The target is the saccharopine dehydrogenase NADP binding domain-containing protein from unclassified Thermoplasmatales.

Target sequence, possibly one domain of the protein: MTYNVLVLGAGMISKPLVKYLLDHPTFSVTMASRTVSKAEKIINNHNFGTAVEFNITDDKLLEKLISNSDLAVSLLPYIFFSTNVDLTQELTICQL

Starting minibinder: DSEKQLVKVMQAILMAYVLIKDKKLRKEIAEFQKNLEGVTPEEYLEKVKEYAKKEGKENKDLKEVLEEHIKVIEKMIKEFKEEQ

A model of the two together, with the target as the first chain:
Amino acid sequence: MTYNVLVLGAGMISKPLVKYLLDHPTFSVTMASRTVSKAEKIINNHNFGTAVEFNITDDKLLEKLISNSDLAVSLLPYIFFSTNVDLTQELTICQL
Amino acid sequence: DSEKQLVKVMQAILMAYVLIKDKKLRKEIAEFQKNLEGVTPEEYLEKVKEYAKKEGKENKDLKEVLEEHIKVIEKMIKEFKEEQ
Repeated sequence: MTYNVLVLGAGMISKPLVKYLLDHPTFSVTMASRTVSKAEKIINNHNFGTAVEFNITDDKLLEKLISNSDLAVSLLPYIFFSTNVDLTQELTICQL
Repeated sequence: DSEKQLVKVMQAILMAYVLIKDKKLRKEIAEFQKNLEGVTPEEYLEKVKEYAKKEGKENKDLKEVLEEHIKVIEKMIKEFKEEQ
């Protein structure tokens, strides 16, 4: 069984998180960022890593990404809990 | 500040590990992490050690999860300092 982890943001601090997750065979990682090229470099073509272009104004995409995930980690300074996200999935928010 | 961001990554790693080892621990771990605002990576490490000692006596699965996390934290602190 694969656990899906959503990572919002592709800043430098996301690299150790994504590397840890992708080194473990049970995780798949989706990195959602405005700077998709940074996410692609971090993922480095890993079969279980996916980079997605994401703008914080796209509430429909955000809801879809969160709903498809078992864990969501926000490393963006201005994203809080979505009103439609079930927090029982242990959402971790990193506020800048 | 990068130290606070590093702690948030450490917290996310713990939550991810809990998902694969014992989902029942999610609420307890979330409660533990709730009051760690503003701590440095070294302070976070000490809090995790204290929690493992206190709560791990009665819960073997929790103790195992936290001991693995301590190893991860120590490695991340070392690598973070080498990049400074």

All structures and binding outcomes here are computed predictions, not measurements.

## Mutant 1: A12E/I13L

A12E/I13L comes out far behind the starting design in the prediction. In the binder's first helix, A12 rests against the target's L17 and V73, and I13 against its Y20. The mutant cannot be placed reliably on the target. A charged glutamate facing two greasy side chains is a plausible cause, though I13L may contribute.

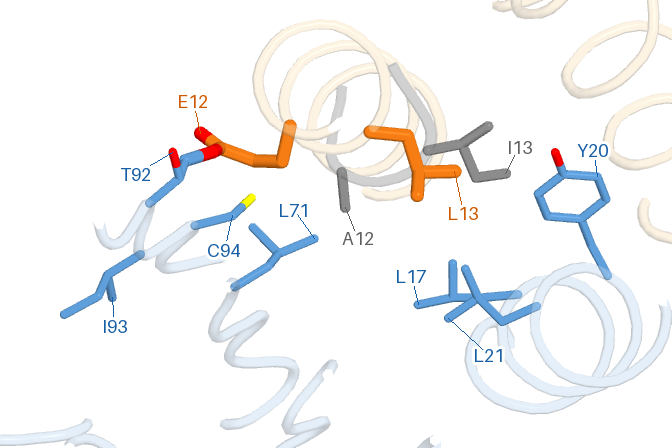
A12E/I13L, with old side chains in gray, new ones in orange, and target residues including L17, Y20 and L71 in blue. These views use one predicted model apiece and draw its polar contacts as dashes; the text follows the consensus of the predictions, so the two can differ.

## Mutant 2: L19K

With L19K, predicted affinity is far lower. The leucine, also in helix 1, lies against the target's Y3 and D70, and with lysine no convincing complex forms. Despite the nearby acid, this spot seems to suit leucine's compact, nonpolar shape better than a positive charge.

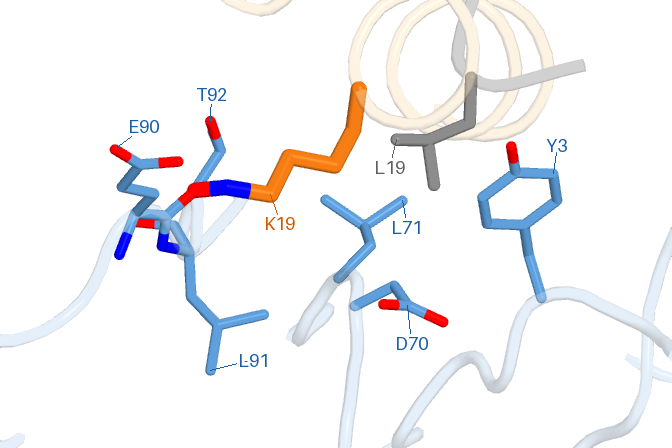
L19K near target residues Y3, D70 and L71.

## Mutant 3: L6Y/M15Q/A16L/L19R

L6Y/M15Q/A16L/L19R underperforms badly in silico. The binder moves: position 6 goes from target I13 to P16, position 16 goes from target F27 to L71, and position 15 loses steady contact. R19 hydrogen-bonds to target T92, and binder K75 forms a salt bridge with target D23, but A12 leaves the target's L17 and V73. The new polar links apparently cannot make up for the disturbed packing.

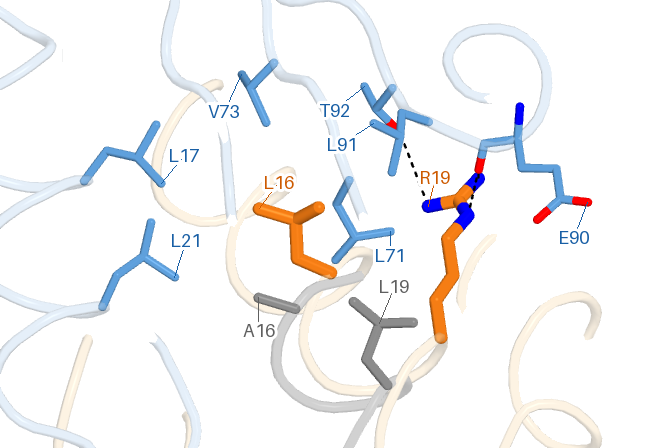
L19R and A16L with target residues including L71, V73 and T92.

## Mutant 4: I20W/A30F

I20W/A30F is predicted to boost binding and becomes the running best. In the loop after helix 1, tryptophan keeps isoleucine's contacts with the target's Y3, H24 and F27 and adds T26. The binder resettles, bringing its Y17 against target H24 and F27, while A12 slips off target L17. Position 30, in helix 2, has no steady contact before or after, so W20 on this aromatic patch is the likelier contributor, though the pair is not separated.

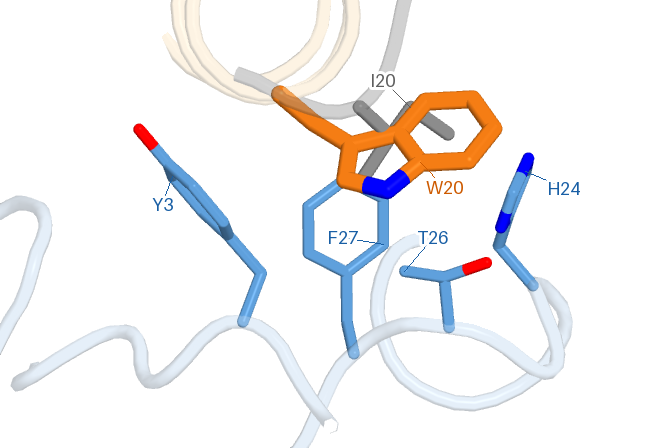
I20W beside the target's Y3, H24, T26 and F27.

## Mutant 5: A12G/A16L/W20K/R26M

Predicted affinity falls sharply with A12G/A16L/W20K/R26M, and no dependable binding arrangement remains. Glycine may loosen the helix over target V73, and leucine may crowd target F27. The mutations also remove W20's ring and the arginine that hydrogen-bonds to the backbone of target Q89. Any of these could matter.

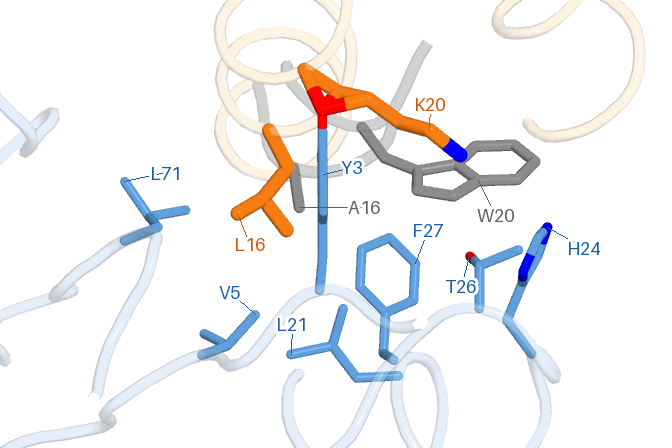
A16L and W20K near target residues Y3, H24, F27 and L71.

## Mutant 6: K75A

K75A outperforms the running best in silico and is carried forward. This lysine in helix 4 touches the target's Y20 but also sits near its K19, another positive charge. Alanine keeps the tyrosine contact without the charge. Relief of that repulsion probably explains the gain, which comes even though binder E68 loses a hydrogen bond to target H24.

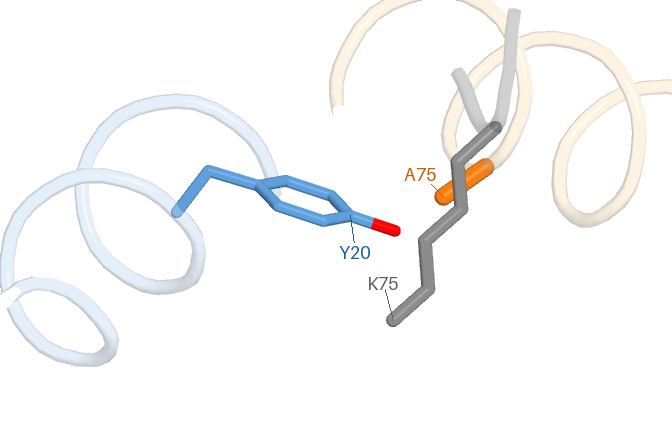
K75A next to the target's Y20.

## Mutant 7: A12I

A12I is predicted to diminish binding. In the running best, alanine touches only target V73, whereas isoleucine also reaches L17, C94 and L96. Elsewhere, binder L19 loses a backbone hydrogen bond to target Y3, and A75 leaves target Y20. The larger side chain may gain local contact at the expense of how the whole binder sits.

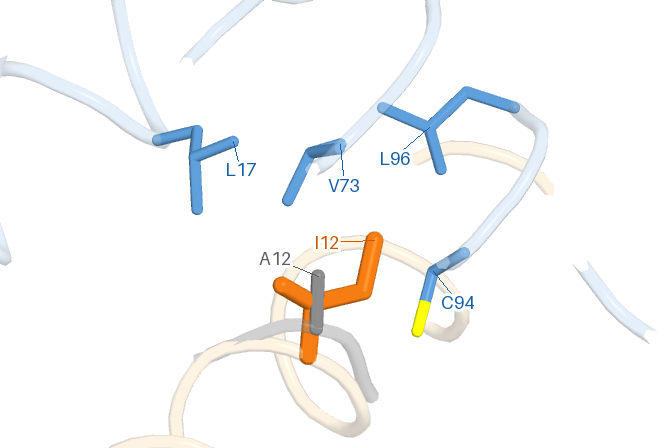
A12I among the target's L17, V73, C94 and L96.

## Mutant 8: W20F

W20F lands far behind in the prediction. Phenylalanine still meets the target's T26 and F27 but loses tryptophan's contacts with Y3 and H24. With the binder seated this way, the smaller ring seems a poor substitute for one that spans the patch.

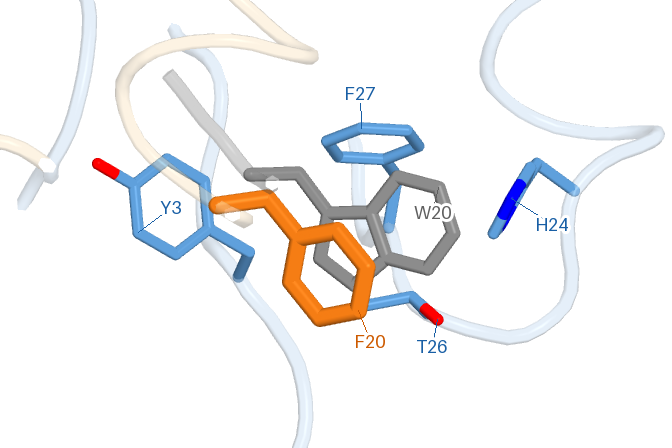
W20F with target residues Y3, H24, T26 and F27.

## Mutant 9: N35K

N35K leaves predicted affinity about the same and is not kept. Neither side chain at this helix 2 position makes lasting contact with the target, which likely explains the indifference.

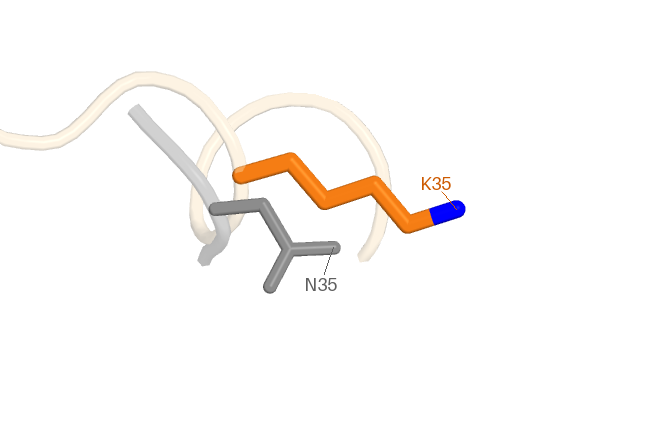
N35K, with no target residue close enough to draw.

## Mutant 10: Q5E/M15A/Y17D/W20G

Q5E/M15A/Y17D/W20G comes out ahead in the prediction and becomes the running best. Position 17 leaves the target's H24 and F27, and its new aspartate hydrogen-bonds to target Y20, whose hydroxyl is a natural partner for a carboxylate. Position 15 trades target T92 and C94 for L71, E5 stays on target I13, and G20 only grazes target Y3.

The binder also repositions, restoring its A12 to target L17 and its I13 to target Y20. Smaller side chains may let helix 1 settle in a way that no longer needs the tryptophan, but no single mutation can take the credit.

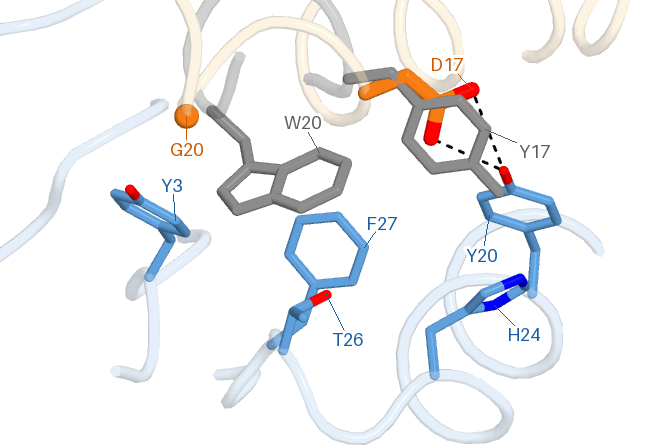
Y17D and W20G near the target's Y3, Y20, H24 and F27.

## Mutant 11: L19F/F30H

L19F/F30H underperforms by a wide margin in silico. Binder L19 now nestles among the target's Y3, D70 and L71. Phenylalanine exchanges L71 for the polar N84 as the binder moves, while H30 loses F30's faint contact with target E90. A poor fit at position 19 is the likelier cause.

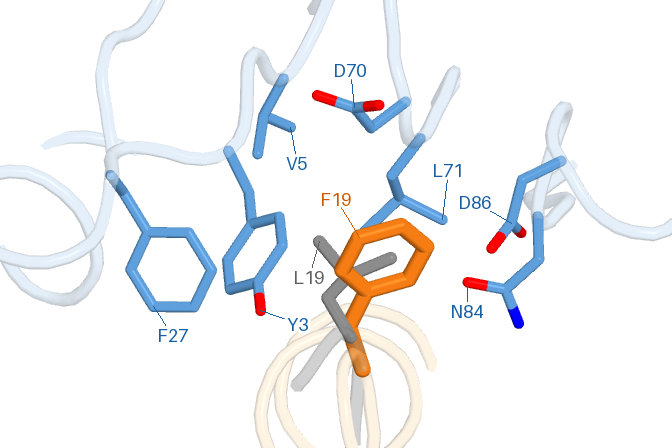
L19F with target residues including Y3, D70, L71 and N84.

## Mutant 12: V9M/I13W/F30T/K34N

For V9M/I13W/F30T/K34N, predicted affinity is lower. M9 adds target S14 and L75 to valine's contacts with I13 and L17, and W13 spreads from target Y20 onto P16 and L17. T30 merely brushes target Q95, and position 34 stays out of the interface. The binder shifts and its K8 loses target L96, so the added bulk may be displacing helix 1.

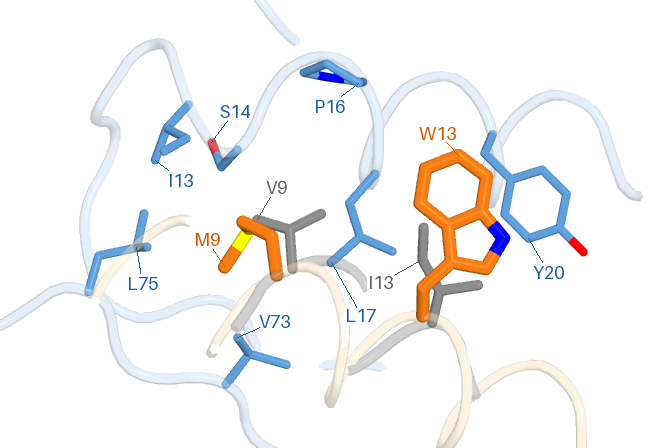
V9M and I13W near the target's I13, P16, L17, Y20 and L75.

## Mutant 13: I13D/L19I

I13D/L19I is predicted to diminish binding greatly, leaving no trustworthy placement on the target. Aspartate puts a charge where isoleucine lay against target Y20. L19I keeps the hydrophobicity but moves the side chain's branch point, which may spoil the fit against target Y3, D70 and L71.

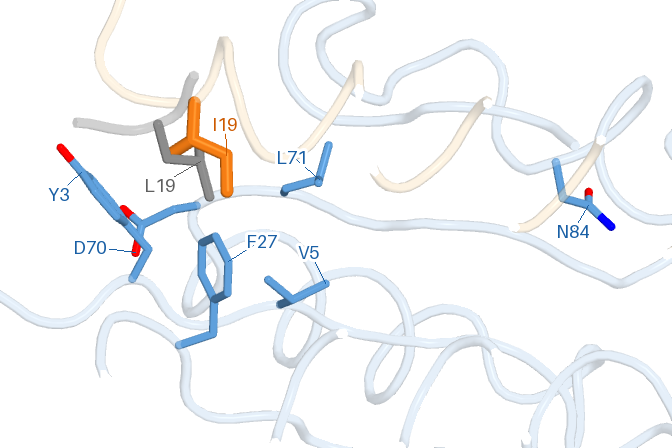
L19I beside target residues Y3, D70 and L71.

## Mutant 14: I13L/F30L

The prediction puts I13L/F30L far behind the running best. Binder L13 keeps target Y20 and adds L17, while L30 swaps a glancing contact with target E90 for packing against L91. The binder changes position, but these contacts do not explain so large a loss.

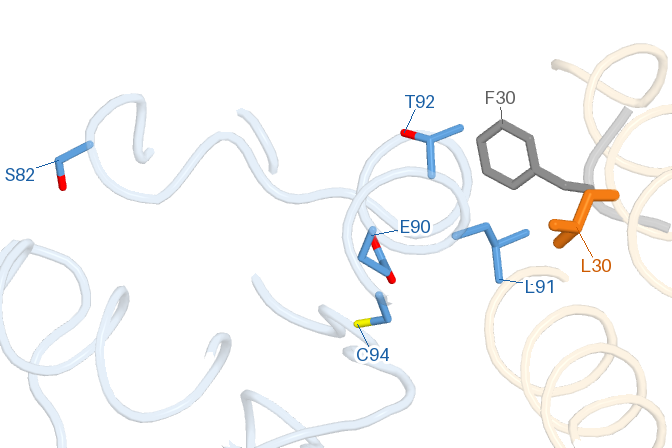
F30L near the target's E90, L91 and T92.

## Mutant 15: L19K

On the current running best, L19K gives much lower predicted affinity. Lysine stays against the target's Y3 and D70 and even hydrogen-bonds to the D70 backbone, but it loses L71 and the binder moves. That bond appears to be a poor trade for leucine's nonpolar fit.

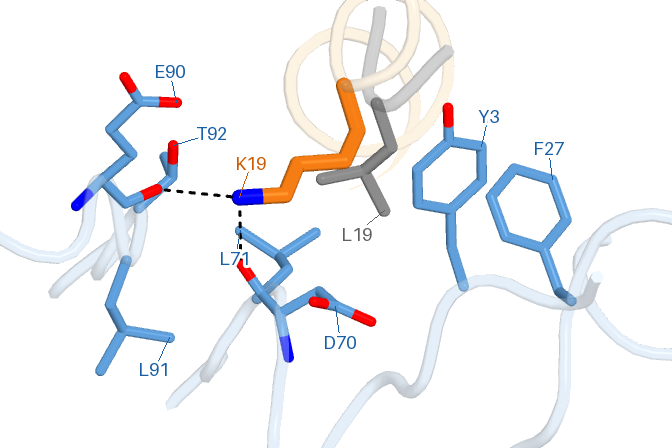
L19K with target residues including Y3, F27, D70 and L71.

## Mutant 16: L19W

L19W strongly underperforms in silico. Tryptophan also retains target Y3 and D70, loses L71 and alters the binder's placement. Since a large hydrophobic residue fares poorly too, shape seems to matter here as well as greasiness.

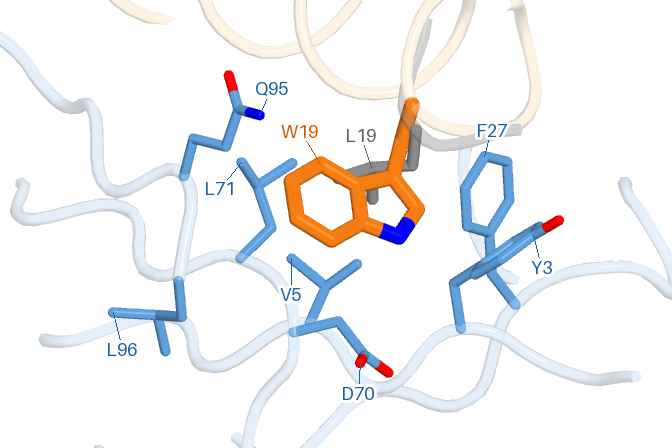
L19W near the target's Y3, V5, D70 and L71.

## Mutant 17: A12M/L19W/K27A/F30H

A12M/L19W/K27A/F30H comes out far behind in the prediction, with no credible complex. Binder K27 and F30 only skim target E90, so suspicion falls on helix 1. L19W is already costly alone, and methionine may crowd alanine's place against target L17 and V73.

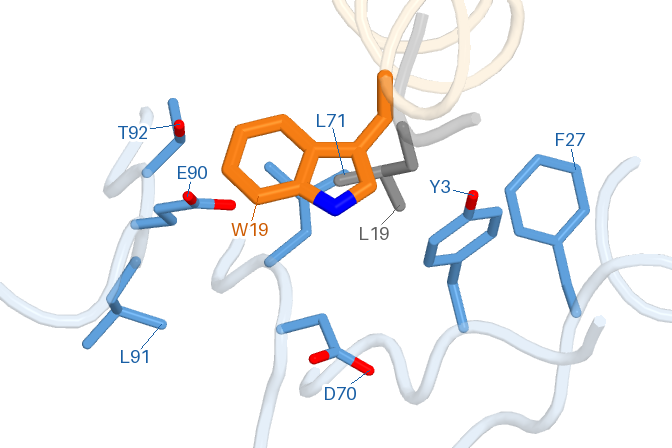
L19W alongside target residues Y3, D70, L71 and E90.

## The overall best

Mutant 10 is the overall best, carrying Q5E/M15A/Y17D/I20G/A30F/K75A relative to the start. Its predicted affinity is far higher than the starting design's, and its interface is modelled with confidence.

Final sequence: DSEKELVKVMQAILAADVLGKDKKLRKEIFEFQKNLEGVTPEEYLEKVKEYAKKEGKENKDLKEVLEEHIKVIEAMIKEFKEEQ

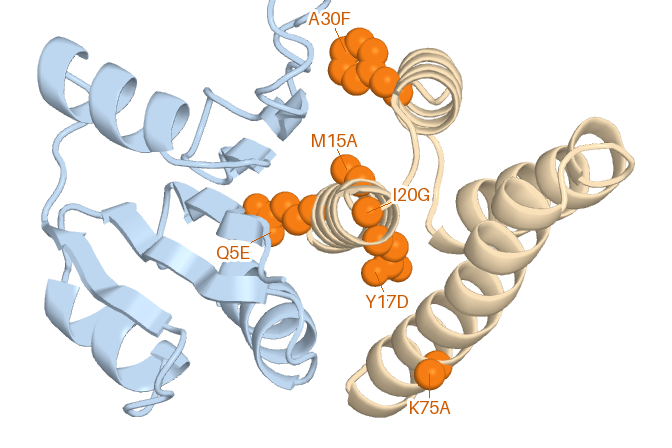
The final complex, with the target in pale blue, the binder in pale orange and side chains that differ from the start as orange spheres.

## What this target wants

The predictions favor a helix with a closely fitting, mostly nonpolar face. Binder V9 and I13 cover the target's I13, L17 and Y20, while alanines at 12, 15 and 16 sit against its L17, V73, L71 and F27. Leucine at 19, meeting target Y3, D70 and L71, is the clearest preference: every mutant replacing it falls far behind, including those with lysine or tryptophan alone.

Around that face, binder E5 and K8 lean on target I13 and L96, and target Y20 receives a hydrogen bond from D17 and packing from V72 in helix 4. At binder position 75, near target K19, alanine is favored over a positive charge. Binder position 20 seems to depend on context: tryptophan beats phenylalanine in one arrangement, yet the best design has glycine.

The predictions argue against charge or large rings at binder position 19 and extra bulk at 12. Replacing binder I13 also looks risky, though it is never changed alone. Added contact is no guarantee of higher predicted affinity if it unsettles the rest of the helix.